User: The target is a transglycosylase SLT domain-containing protein from Bacillales.

Target sequence: MGVPANWTAGLTELVGRESSWNPSAKNPNSTAHGYAQFLNATRSSYEKKTGLNYSNPVHQLVMMAQYVKDRYGTPEKALAFWDKNKWY

Starting minibinder: SKKKKAKKLLKKLQKVHNKFDKIKKKGLSESKKIEPYKELEEVVSEVKKLLEDEKKKKKADKILKKVKKKENYIPIILSVAILIYDLIKENQ

Predicted structure:
């Protein structure tokens, strides 16, 4: 996935904002779950794209990295969006 | 094969992650992290052996330094998982 050297710091910050670094975090009002707080549709899409299983916390982190690359290009852009919208 | 070995390392990384997460969830002492940091070091060392790209090998060395310093395990596990996933994807 060609991840730059500074990606892990930015992605870890996003994980903190989304789940407080808890792989079992669950939004009681939606299907959002885990480190990345993926909804079921996003989870299914990225399981197909990556061949990984979102139930695995390590796979969650990889799938989140791919999602950030695809949608925002970099974690810095994802964090900027989050600062404005309080979601990503 | 390299892909099969990478898949085994990803499973081992999951086990290491779960040990760290259990320590966090149960509020266990920080001394309980010594063994999972050693296991994490072993995983990164094995991943490095599978890497052919010199830039990625240098990244693995930087990760090893962070493991030895017992830096935050979450960004470390993220970094290692990305390296392993790249091996599995056969992007070589």

All structures and binding outcomes here are computed predictions, not measurements.

What does H17L+K25Y+P75S+L78Q do to the binder?

Reply: This mutant is a poorer predicted binder, so the starting design stays the parent. Binder position 17 loses target P23 and its hydrogen bond to Y35, while position 25 shifts its hydrogen bond from target S24 to N22. Serine at 75 still meets target T12. L78Q puts a polar amide against target L11 and L61, plausibly a cost despite a new backbone hydrogen bond, though no mutation is isolated.

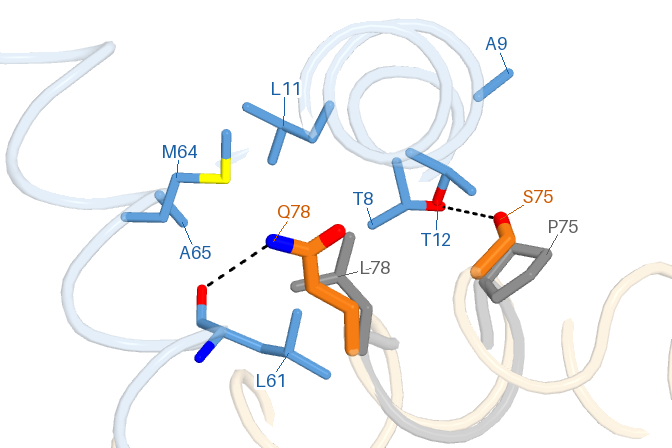
Binder L78Q+P75S near target T8, L11, T12 and L61, with old side chains gray, new ones orange and target residues blue. The close-ups each come from a single predicted structure, whose polar contacts are dashed; the discussion ignores those that don't recur across predictions.

User: What about L10Y+I74V?

Reply: It is also a poorer predicted binder. The tyrosine keeps target H59 and adds V58, and the valine still touches target W21, but binder I82 loses target M1. These small shifts do not clearly explain the decline.

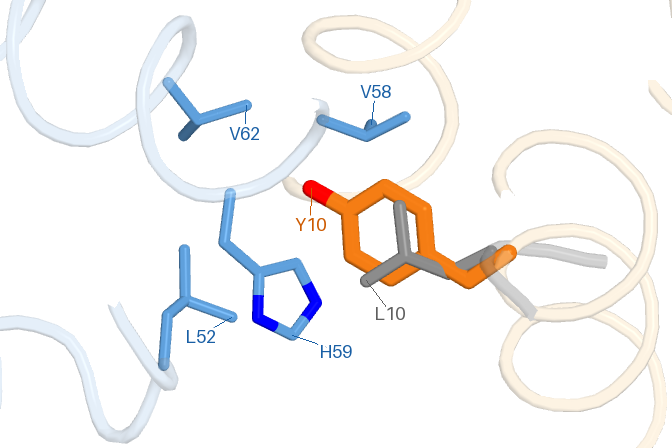
Binder L10Y beside target L52, V58, H59 and V62.

User: How does Q14F+D21V fare?

Reply: Predicted binding is about the same, and the parent stays. Phenylalanine trades a hydrogen bond to target N56 for broader contact reaching P57 and V58, while valine keeps target P23. Binder K24 and K25 lose their hydrogen bonds to the target, so gains and losses may cancel.

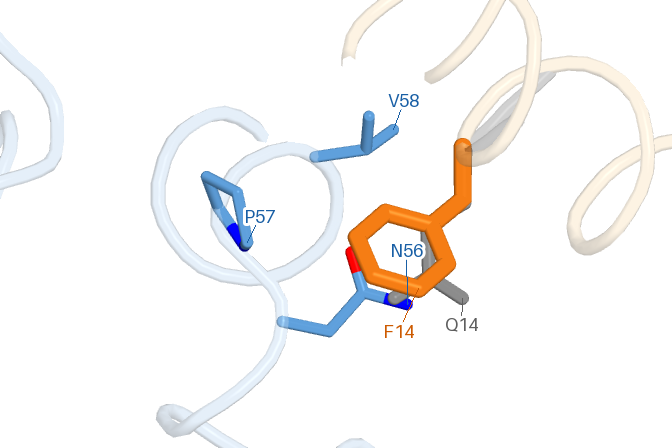
Binder Q14F beside target N56, P57 and V58.

User: And L10A+N91T?

Reply: That pair makes a poorer predicted binder. Alanine no longer reaches target H59, and binder Y85 picks up that histidine while leaving target T50 and V62. Binder position 91 has no lasting contact either way, so the missing leucine is the likelier cause.

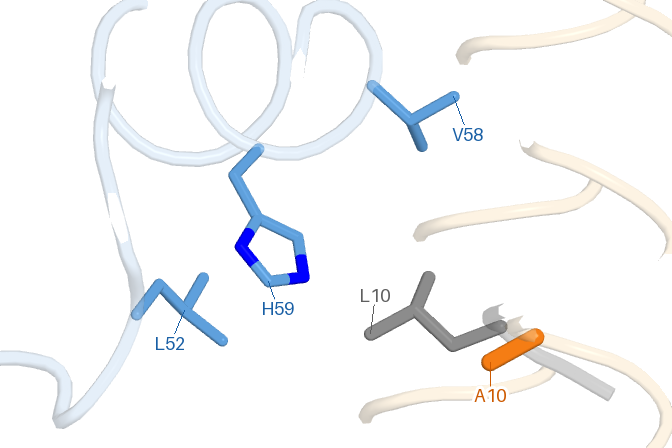
Binder L10A near target L52, V58 and H59.

User: What happens with K32D+I82V?

Reply: The mutant is a comparable predicted binder and is not kept. Binder position 32 stays off the interface. At 82, the shorter valine holds target M1 but loses V3, suggesting that a slightly smaller nonpolar side chain is tolerated.

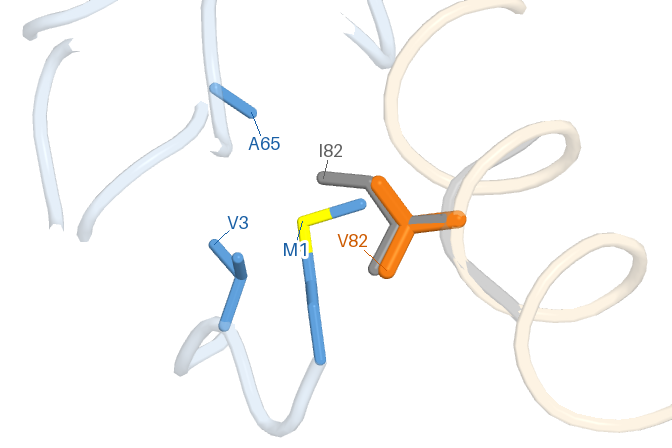
Binder I82V with target M1, V3 and A65.

User: What about I77Y+S79N+Y85L+D86K?

Reply: It is a far poorer predicted binder. In the parent's fourth helix, I77 touches target V58, S79 grazes target T8, Y85 lies against target M1, T50, L52 and V62, and D86 hydrogen-bonds to the target's M1 backbone. The mutant cannot be placed reliably on the target, so its contacts are unknown. Losing the aromatic ring or reversing the charge could each matter.

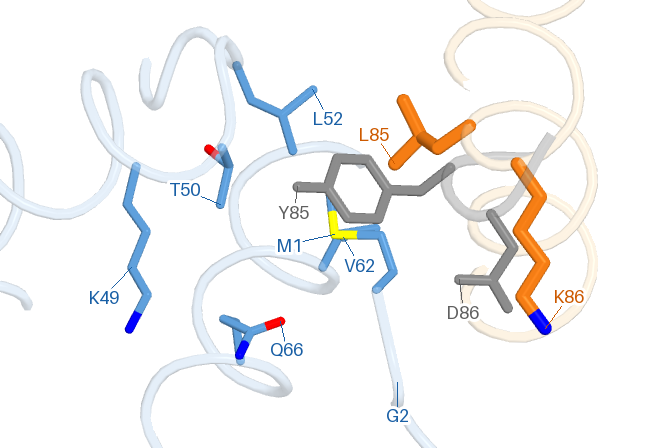
Binder Y85L+D86K with target M1, T50, L52 and V62.

User: How about Q14T+D21Y+P75L+A81L?

Reply: This too gives a far poorer predicted binder. Threonine loses the hydrogen bond to target N56, tyrosine gains one to target N22, and binder position 75 moves from target T12 to T8. Leucine at 81 presses against target V58 and V62, which alanine only skims. That bulk may crowd the interface, since binder I77 and I82 both lose contacts, but the blame cannot be assigned.

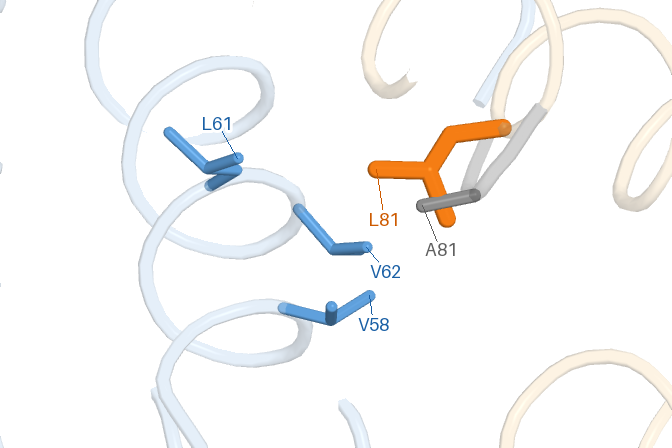
Binder A81L facing target V58, L61 and V62.

User: What does Q14L+P75T do?

Reply: It yields a better predicted binder, which becomes the parent. Leucine gives up the hydrogen bond to target N56 but lies across N56, P57 and V58, a partly nonpolar patch that should suit it. Threonine hydrogen-bonds to target T12, which proline only touches, and reaches T8. Binder I74 also gains target L61. Either mutation, or both, could be responsible.

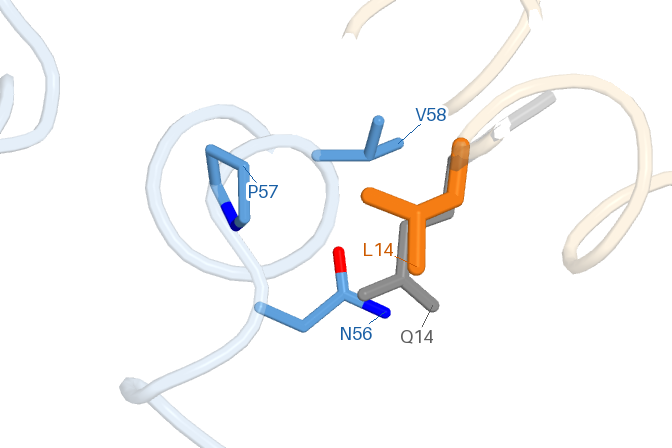
Binder Q14L beside target N56, P57 and V58.

User: And L14N+I74E on that parent?

Reply: Predicted binding is essentially unchanged, so neither is carried forward. Asparagine keeps target N56 and V58 but loses P57. Glutamate keeps target W21 but loses Y35 and L61. Neither binder position appears to require a hydrophobic side chain.

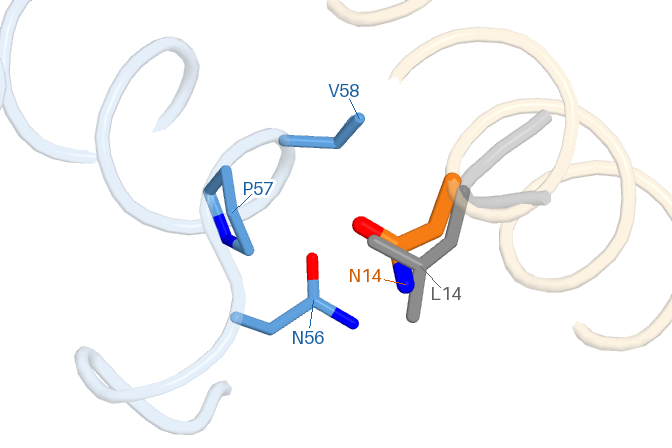
Binder L14N with target N56, P57 and V58.

User: How does L13F+L14E compare?

Reply: It is a far poorer predicted binder. Phenylalanine still meets target V58, and glutamate exchanges contact with target P57 for a hydrogen bond to N56. Binder L10 loses target H59, and binder I74 loses target Y35 and L61. The larger ring may disturb the fit, or the negative charge may sit badly beside target V58.

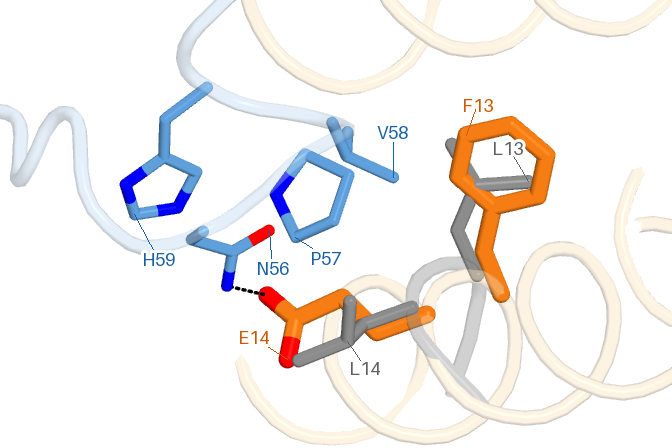
Binder L13F+L14E near target N56, P57, V58 and H59.

User: What about H17R+S79N+I82Y+Y85I?

Reply: The result is a far poorer predicted binder, with no dependable bound arrangement. The parent's H17 hydrogen-bonds to target Y35 and rests on P57 and V58, while binder I82 and Y85 both contact target M1. Changing their shapes together may spoil the fit. This mutant also shares S79N and the loss of binder Y85 with the earlier one that cannot be placed, making both suspects.

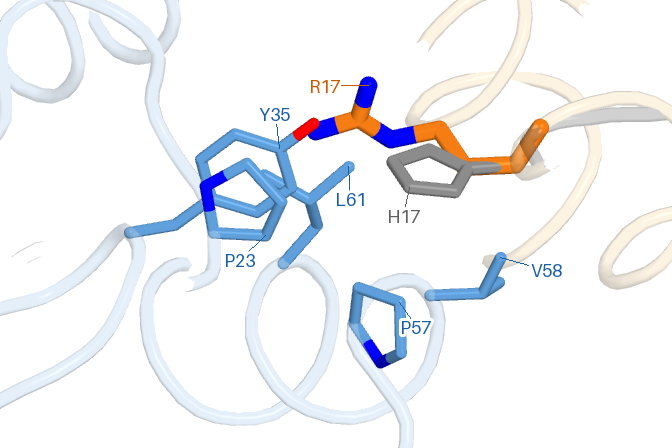
Binder H17R, overlaid on the parent's pose, near target P23, Y35, P57 and V58.

User: What happens with H17L+K59Q?

Reply: It is about as good a predicted binder as the parent, which stays. Leucine loses the hydrogen bond to target Y35 but still touches Y35, P57 and V58. Glutamine swaps a hydrogen bond to the target's V3 backbone for contact with A5. The histidine's hydrogen bond thus seems dispensable, hinting that the first mutant's decline comes from its other mutations.

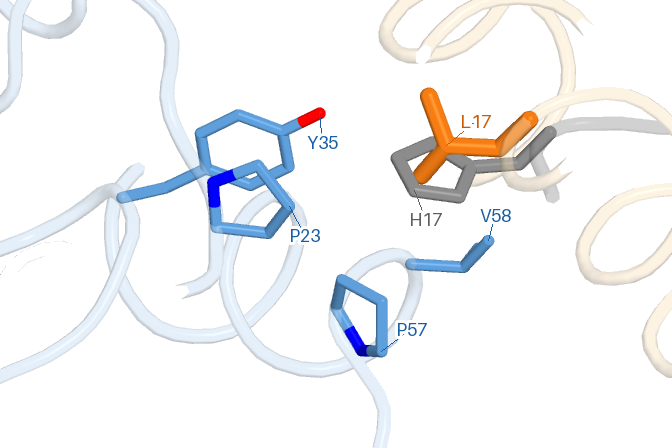
Binder H17L among target P23, Y35, P57 and V58.

User: And L14K+N72E?

Reply: Predicted binding holds level, and the parent is retained. Lysine keeps target N56 but loses P57 and V58, while binder position 72 only brushes target T12 before and after. The leucine's extra contacts again look nonessential.

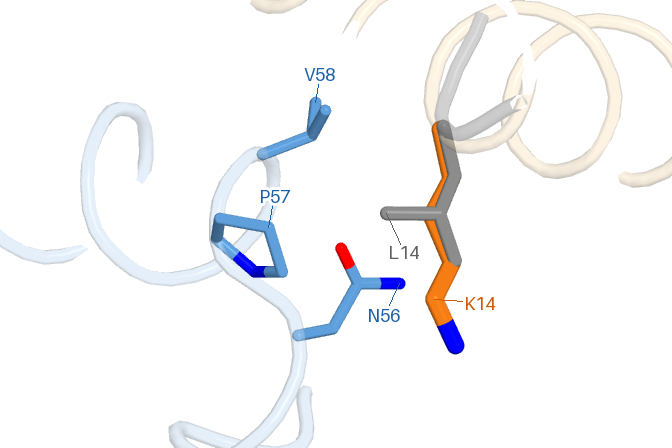
Binder L14K beside target N56, P57 and V58.

User: How does K59W+I74G fare?

Reply: This mutant is a better predicted binder and becomes the parent. Tryptophan, on the third helix, replaces the hydrogen bond to the target's V3 backbone with contact against P4 and A5. Glycine gives up target Y35 and L61 and hardly reaches W21, while binder I82 gains target A65. Aromatic rings often fit well against proline, which may explain the gain, although the glycine could also contribute.

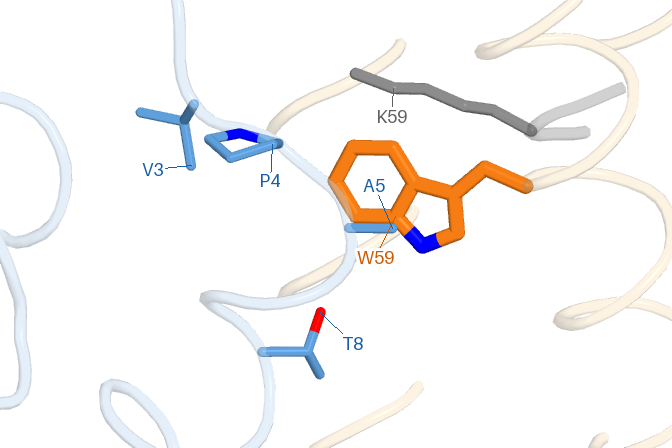
Binder K59W near target V3, P4, A5 and T8.

User: How does H17I+D86Y compare with that parent?

Reply: It is a far poorer predicted binder and is not kept. The parent's H17 touches target P23, Y35, P57 and V58, and its D86 hydrogen-bonds to the target's M1 backbone. No trustworthy placement emerges for the mutant. Since leucine can be tolerated at 17, isoleucine's branching next to the backbone or the loss of aspartate may be responsible.

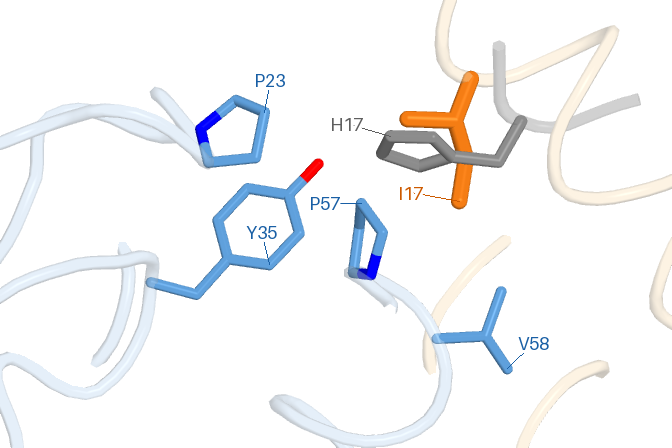
Binder H17I with target P23, Y35, P57 and V58.

User: What about K11D+E35K+K66Q+T75P?

Reply: Together they make a better predicted binder, and all are kept. Proline drops threonine's hydrogen bond to target T12 and nestles against T12 and W21. Its rigid ring may suit this spot now that glycine precedes it, though the reverse swap is part of an earlier gain. The other mutations have no lasting target contact but alter the binder's surface charge, so proline cannot take sole credit.

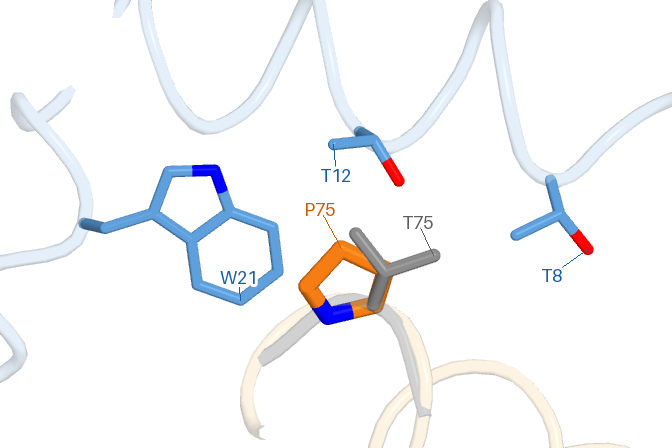
Binder T75P near target T8, T12 and W21.

User: Which design is best overall, and what does this target want?

Reply: The best carries K11D+Q14L+E35K+K59W+K66Q+I74G and is a far better predicted binder than the start.

Its sequence: SKKKKAKKLLDKLLKVHNKFDKIKKKGLSESKKIKPYKELEEVVSEVKKLLEDEKKKKWADKILKQVKKKENYGPIILSVAILIYDLIKENQ

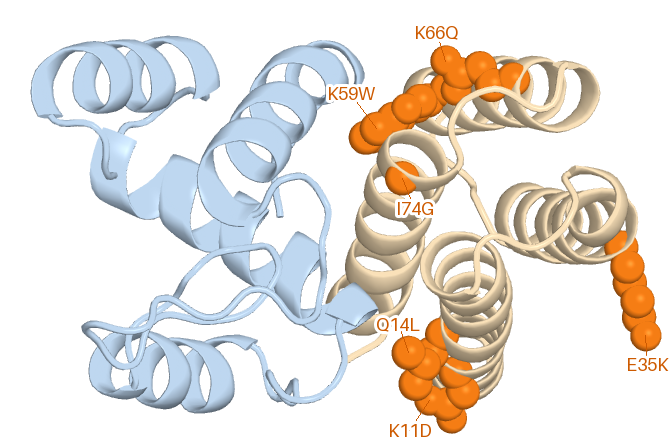
The final complex, with the target pale blue, the binder pale orange and side chains that differ from the start as orange spheres.

The predictions favor binder leucines at 10, 13 and 78, against target H59, V58 and the L11 and L61 pair, respectively. They also favor histidine or leucine at 17 beside target Y35, a medium nonpolar residue at 82, and binder Y85 and D86 around target M1. Tryptophan at 59 and either proline or threonine at 75 accompany gains, while binder positions 14 and 74 accept varied chemistry. Changes to avoid, each seen only in combination, include replacing binder L10, Y85 or D86, adding bulk at 13 or 81, glutamine at 78, and arginine or isoleucine at 17.